Q: The target is an ADF-H domain-containing protein from Artemia franciscana.

Target sequence: MNVGFTVVDNCKIIFDQIKNGKMFRYVIYYIRNETAVEVEKTGERNASYDDFLKDLMVENGGEKECRYGVFDFQYTHHWQGTSETVLEKLILVGWCPGEARPKEKMLYASALDALKRFLGNHFQYIQATDYREASYETVEAKLNSMVRS

Starting binder sequence: SSEGKTPAELADIRRRKQAEVLRKLEEAERVKERGKRTGNIAESRAEEKRLWRQAIKDFQDFLAAQ

Computed backbone of the complex, before any changes:
Amino acid sequence: MNVGFTVVDNCKIIFDQIKNGKMFRYVIYYIRNETAVEVEKTGERNASYDDFLKDLMVENGGEKECRYGVFDFQYTHHWQGTSETVLEKLILVGWCPGEARPKEKMLYASALDALKRFLGNHFQYIQATDYREASYETVEAKLNSMVRS
Amino acid sequence: SSEGKTPAELADIRRRKQAEVLRKLEEAERVKERGKRTGNIAESRAEEKRLWRQAIKDFQDFLAAQ
Repeated sequence: MNVGFTVVDNCKIIFDQIKNGKMFRYVIYYIRNETAVEVEKTGERNASYDDFLKDLMVENGGEKECRYGVFDFQYTHHWQGTSETVLEKLILVGWCPGEARPKEKMLYASALDALKRFLGNHFQYIQATDYREASYETVEAKLNSMVRS
Repeated sequence: SSEGKTPAELADIRRRKQAEVLRKLEEAERVKERGKRTGNIAESRAEEKRLWRQAIKDFQDFLAAQ
């Protein structure tokens, strides 16, 4: 087990193209060789949240695997005394399905802080172990609860 | 803390913590598998998730303190 992880520079480049450049709507990261966090896949600006979940929830040979995913999440919020507005929030989803192998779960837990530090403090972290926890409805509810003062 | 410890001692502490956390995750897996064999799938999945969350939190707290 490796205690030090490298986050490959392309991870930040793609993240910035989601946050600032608006070129991509999402990115999926994975850990290569138990040492490096790398970009696995990107999604175009017109991609849906369902497209993101499909790419995030990877199976390999029938085995479920962990991943990280960043999505530019858009949702409707109702402000006090105002009409509704559409808000955007970057989310970082740590996908750790219950069926993943124990070593896989530990590997992704150990790299999480390195990834967070590398990307910066621009997102809401969501930990998900099954579809319901990553669903649009669950994420929307969490983000709405955090916006109210 | 890392105060007063050699690099070799720090690596050993880290290695032992990793082994401890892995054993806890493997125990969570055994709970899930036992539930499949005994027909207590929903209860065993809930307990497996609880054990997993405890082990991962402990590990992440350890890493943050390094």

A: All structures and binding effects here are computed predictions, not measurements.

Q: Could E3K boost the binder's affinity for the target?

A: No, predicted binding stays level. This binder position lies in a loop, and neither glutamate nor lysine holds a lasting contact with the target, so the charge reversal has little to act on. The starting design remains the parent, the best so far.

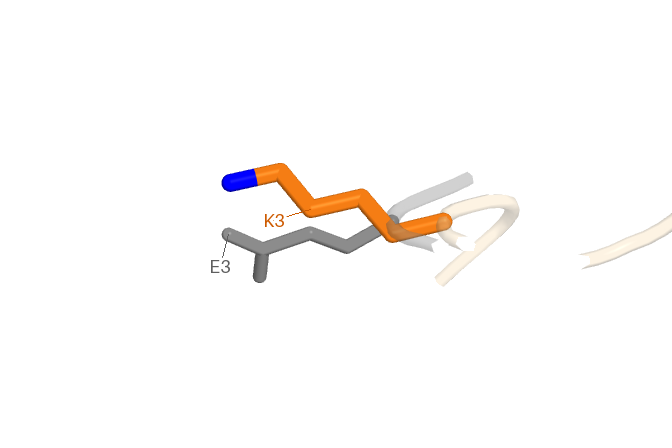
E3K, with no target residue near enough to draw; close-ups show the old side chain gray, the new one orange and target residues blue. In every panel, a dashed line is a polar contact in that particular model; some don't hold up in repeat predictions, and the text doesn't count them.

Q: How would you categorise I56A: affinity-enhancing, reducing or neutral?

A: Affinity-reducing, by prediction. I56, on the binder's second helix, rests against target A109. With alanine there is no reliable bound structure to inspect, but a lone methyl group probably leaves a gap where isoleucine provides nonpolar contact. The parent keeps I56.

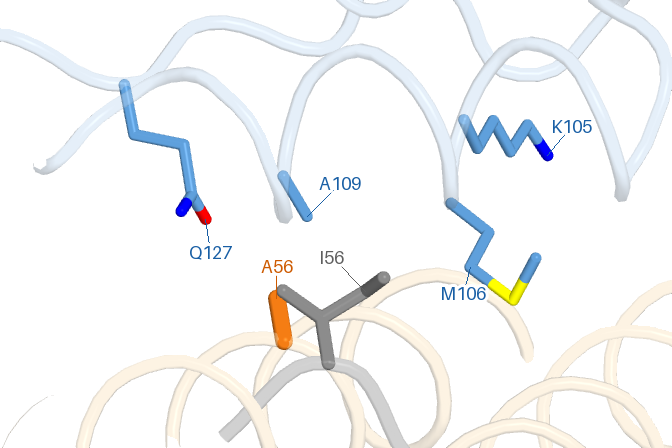
I56A beside target K105, M106, A109 and Q127.

Q: Does binding survive K32R intact?

A: Yes, and it is predicted to improve greatly. K32, on the first helix, hydrogen-bonds to the backbone of target G98. Arginine instead lies against G98 and E99, and binder E29 gains contact with target P102. The broad, positive guanidinium group may suit this acidic loop better than lysine's small tip. This mutant becomes the parent.

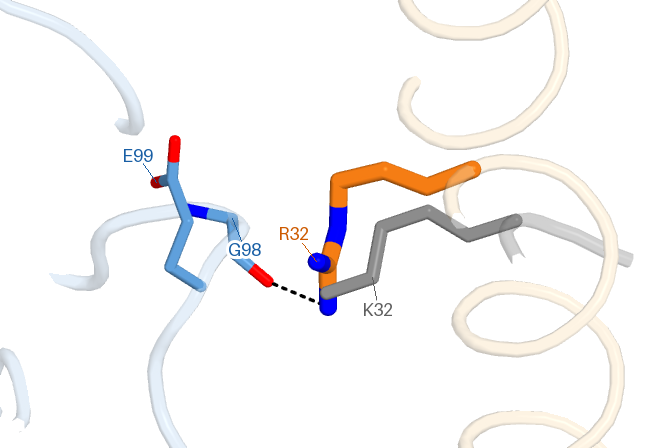
K32R beside target G98 and E99.

Q: Would you expect W52D to loosen the binder's hold?

A: No, the modelled hold tightens. On the second helix, tryptophan touches target C96, K105, Q127 and T129. Aspartate keeps only K105, but forms a salt bridge with it. Pairing with that positive charge seems worth more than the ring's wider coverage of a largely polar patch. W52D joins K32R in the parent.

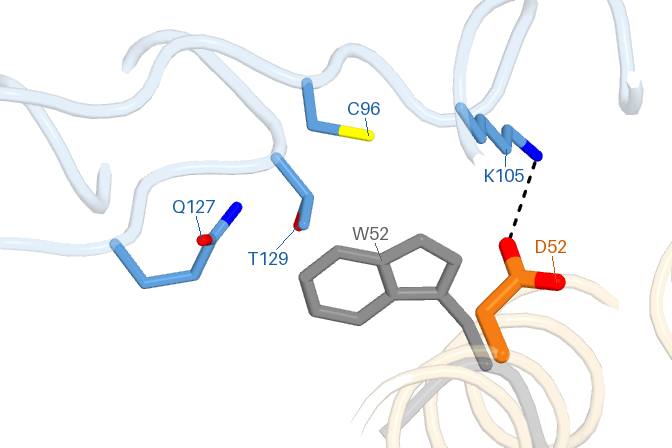
W52D with target C96, K105, Q127 and T129.

Q: What happens to binding in the V21L mutant?

A: It is expected to go up. In the parent, this first-helix valine only grazes target M106, whereas the longer leucine settles against it, plausibly burying more nonpolar surface. Elsewhere, binder R14 gains a salt bridge with target D113, while binder Q18 and L25 pick up target S110 and K105, respectively. V21L is carried forward too.

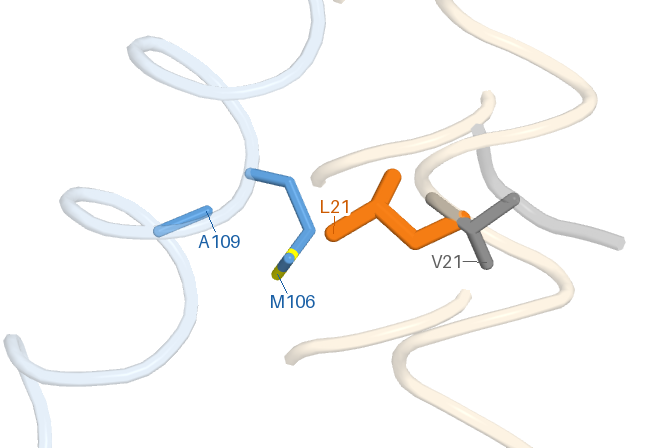
V21L near target M106 and A109.

Q: Could Q18F strengthen binding?

A: No, it is predicted to reduce binding sharply. From the first helix, glutamine hydrogen-bonds to the backbone of target V3 and touches V3, M106 and S110. Phenylalanine touches M1, V3 and S110, but gives up M106 and the hydrogen bond, which its ring cannot make. Binder R14 and L63 also lose target D113. The site appears to suit a slimmer, polar side chain, and Q18 stays.

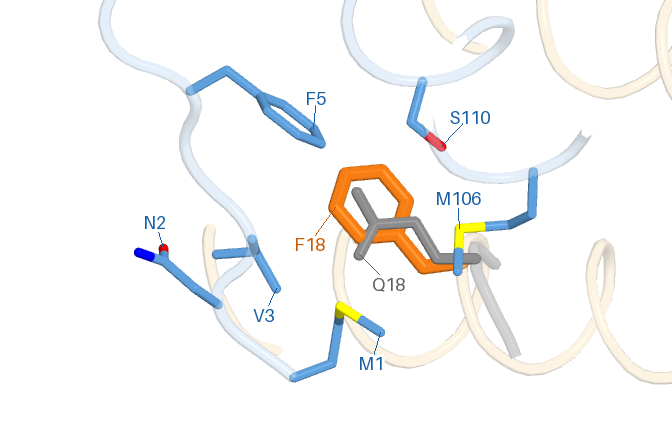
Q18F among target M1, N2, V3, F5, M106 and S110.

Q: Which category does F59R fall into?

A: It is predicted to be affinity-reducing. Both side chains reach target S110 from the second helix, though binder R14 and L63 again lose target D113. The contacts do not fully explain the drop; perhaps a flexible, charged arginine fills this space less well than an aromatic ring. The parent retains F59.

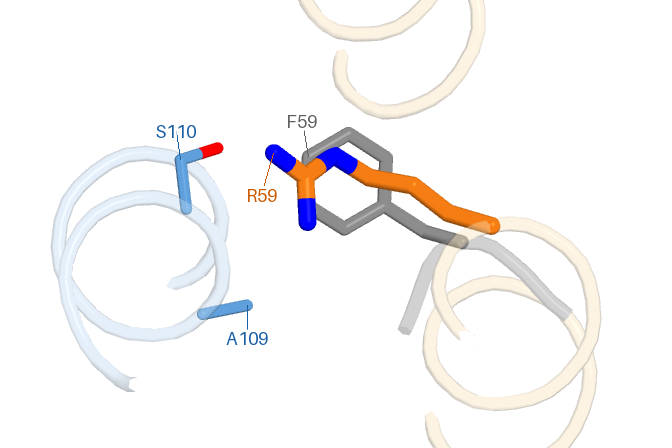
F59R next to target A109 and S110.

Q: Does binding come through L25Q intact?

A: No, predicted binding is much weaker. This first-helix leucine nestles against target P102, K105 and M106. Glutamine keeps the first two and hydrogen-bonds to the M106 backbone, while binder I56 loses target A109. One hydrogen bond apparently cannot repay the lost nonpolar packing and the cost of burying an amide. The substitution is dropped.

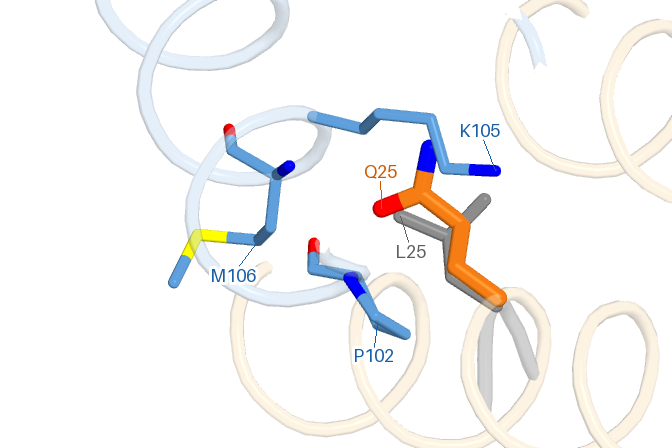
L25Q against target P102, K105 and M106.

Q: Would R53Y loosen the hold?

A: No, the computed hold is about the same. R53, on the second helix, forms a salt bridge with target E133, while tyrosine finds no regular partner. Binder L63 also slips off target D113. Neither contact seems essential, perhaps because water competes well for the charged groups. The parent is unchanged.

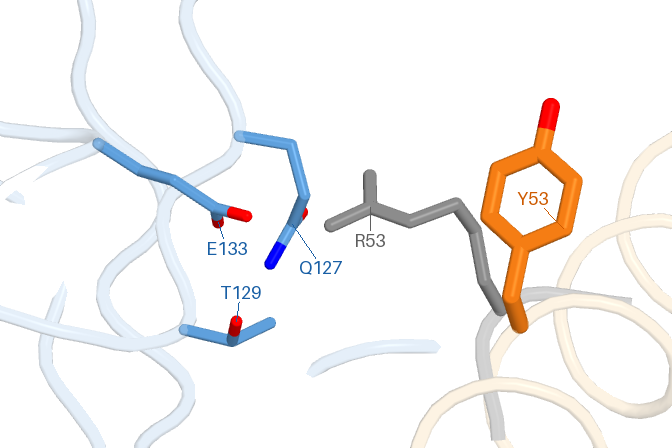
R53Y near target Q127, T129 and E133.

Q: What does A11Q do to binding?

A: Modelled binding stays put. Alanine and glutamine alike only brush target V3 from the first helix, so the longer polar side chain adds no real contact. Binder L63 loses target D113, with no evident cost. A11 is kept.

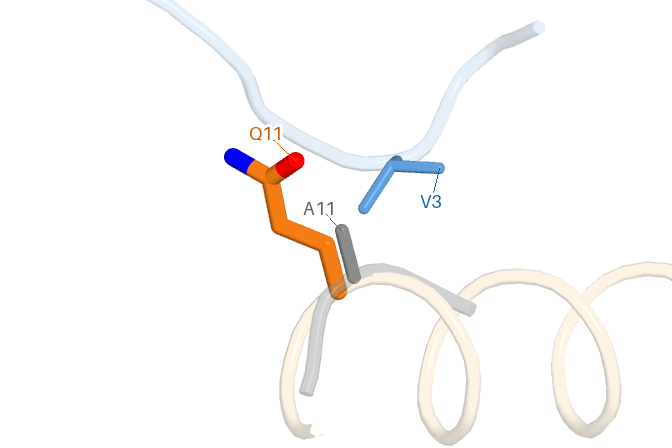
A11Q beside target V3.

Q: Could L25K raise affinity?

A: No, computed affinity falls greatly. Leucine's contacts with target P102, K105 and M106 have no counterpart to examine, since the mutant yields no trustworthy bound arrangement. Lysine would presumably bring a positive charge into a nonpolar patch, right beside the target's own positive K105. L25 stays.

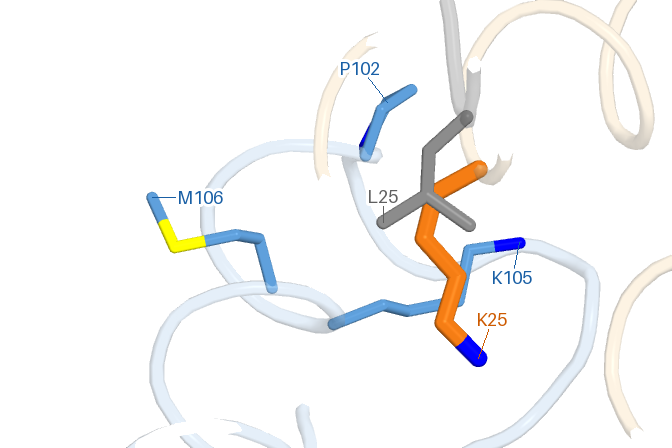
L25K with target P102, K105 and M106.

Q: How would you classify R45T?

A: Affinity-neutral, in the prediction. Arginine on the second helix makes a salt bridge with target E99. The short, uncharged threonine has no persistent target contact, which suggests that the bridge contributes little overall. The parent stands.

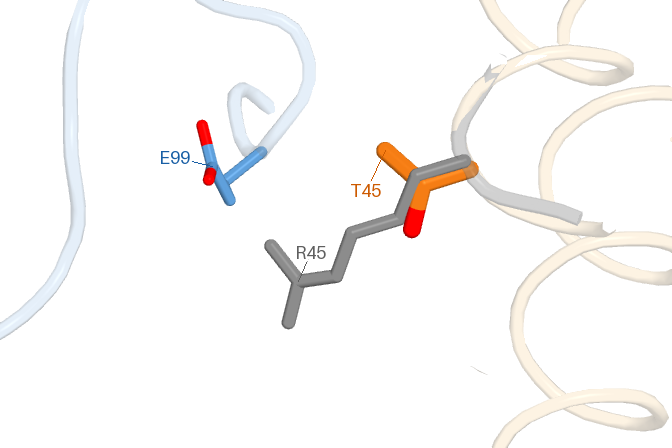
R45T near target E99.

Q: Does binding survive L63V?

A: Yes, it is expected to remain intact. Near the end of the second helix, leucine and valine both touch target D113. A nonpolar side chain probably gains little from an aspartate, so shortening it matters little. With no gain, L63 stays.

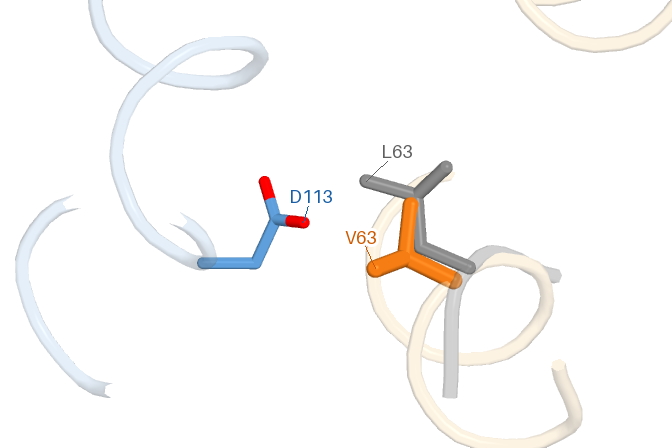
L63V beside target D113.

Q: Would you expect L25V to loosen the hold?

A: Yes, the predicted hold loosens, though less than with glutamine or lysine. Valine still touches target P102 and K105 but loses M106, and a new contact between binder R15 and target M1 does not compensate. Together, these mutants suggest that position 25 needs both nonpolar character and leucine's reach. The parent keeps leucine.

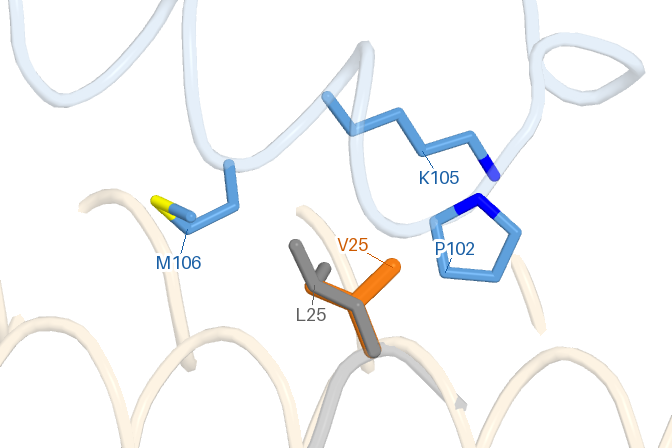
L25V facing target P102, K105 and M106.

Q: What happens to binding with R14M?

A: It is predicted to hold steady. This first-helix arginine touches target V3 and forms a salt bridge with D113; methionine keeps V3 and trades the bridge for contact with M1. Binder L63 and Q66 also reach target M1, and binder Q18 hydrogen-bonds to target S110. Meanwhile, binder L22 loses target M106 and L63 loses D113. Gains and losses may cancel, and R14 is retained.

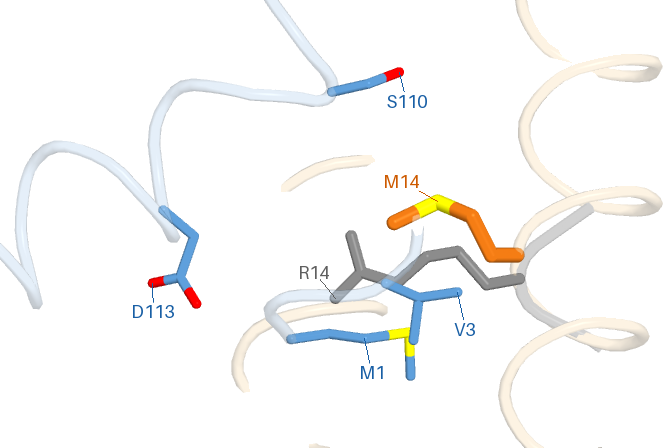
R14M with target M1, V3, S110 and D113.

Q: Could R53L improve affinity?

A: No, it is expected to stay level. Leucine gives up the salt bridge with target E133 and only skims T129, while binder L63 loses target D113. As with tyrosine, the bridge looks dispensable, possibly because binder K49 also pairs with E133 in the parent. R53 remains.

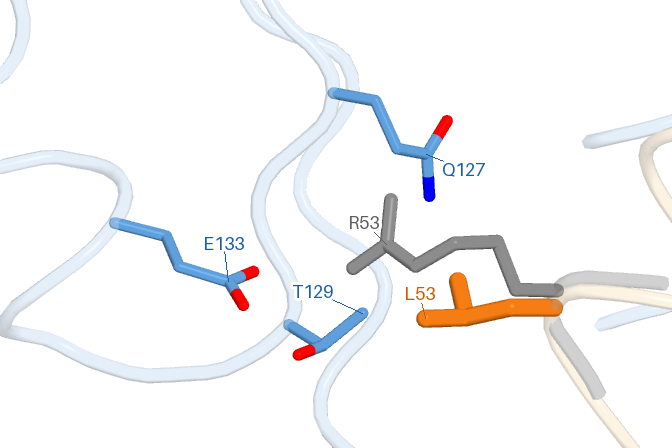
R53L near target Q127, T129 and E133.

Q: Is R45E affinity-enhancing, reducing or neutral?

A: It is predicted to be neutral. The salt bridge with target E99 disappears, glutamate makes no stable target contact, and binder L63 loses target D113. Tolerance of both threonine and a reversed charge suggests that this side chain can turn toward water. The parent is unchanged.

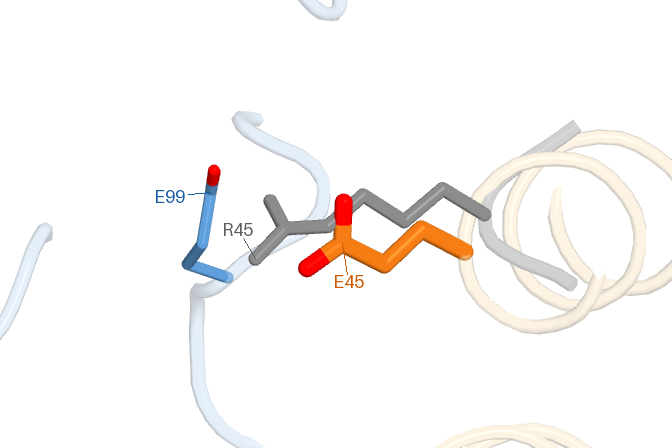
R45E near target E99.

Q: Which design is best overall?

A: The one carrying V21L, K32R and W52D, which is predicted to bind far better than the starting design, with a confidently modelled interface.

Final binder sequence: SSEGKTPAELADIRRRKQAELLRKLEEAERVRERGKRTGNIAESRAEEKRLDRQAIKDFQDFLAAQ

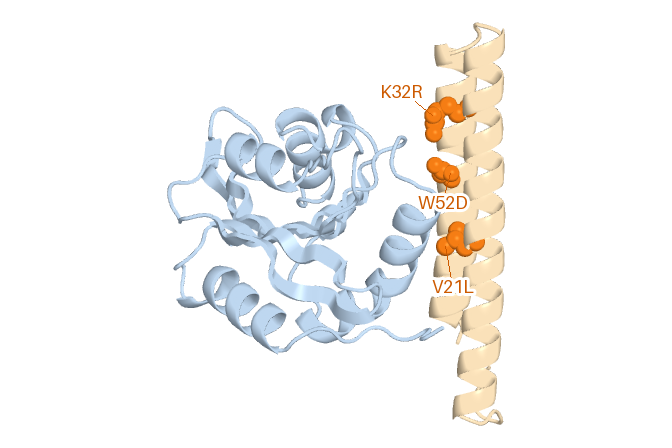
The whole final complex, with the target pale blue, the binder pale orange and side chains that differ from the start as orange spheres.

Q: What does this target want from a binder?

A: The predictions favor nonpolar side chains of sufficient reach along the target helix bearing P102, M106, A109 and S110. Binder L25 is especially sensitive, supported by L21, I56 and F59; L22 also lies on this patch but is untested.

Around that core, they favor glutamine at binder position 18, hydrogen-bonded to the backbone of target V3, and aspartate at 52, paired with target K105. Arginine at 32 brings the largest predicted gain, although its contacts with target G98 and E99 do not persist in the final model, leaving the reason uncertain.

Binder positions 3, 11, 14, 45, 53 and 63 tolerate the substitutions tried, even where a salt bridge is lost. The predictions argue against polar or charged residues at 25, shorter side chains at 25 or 56, phenylalanine at 18 and arginine at 59.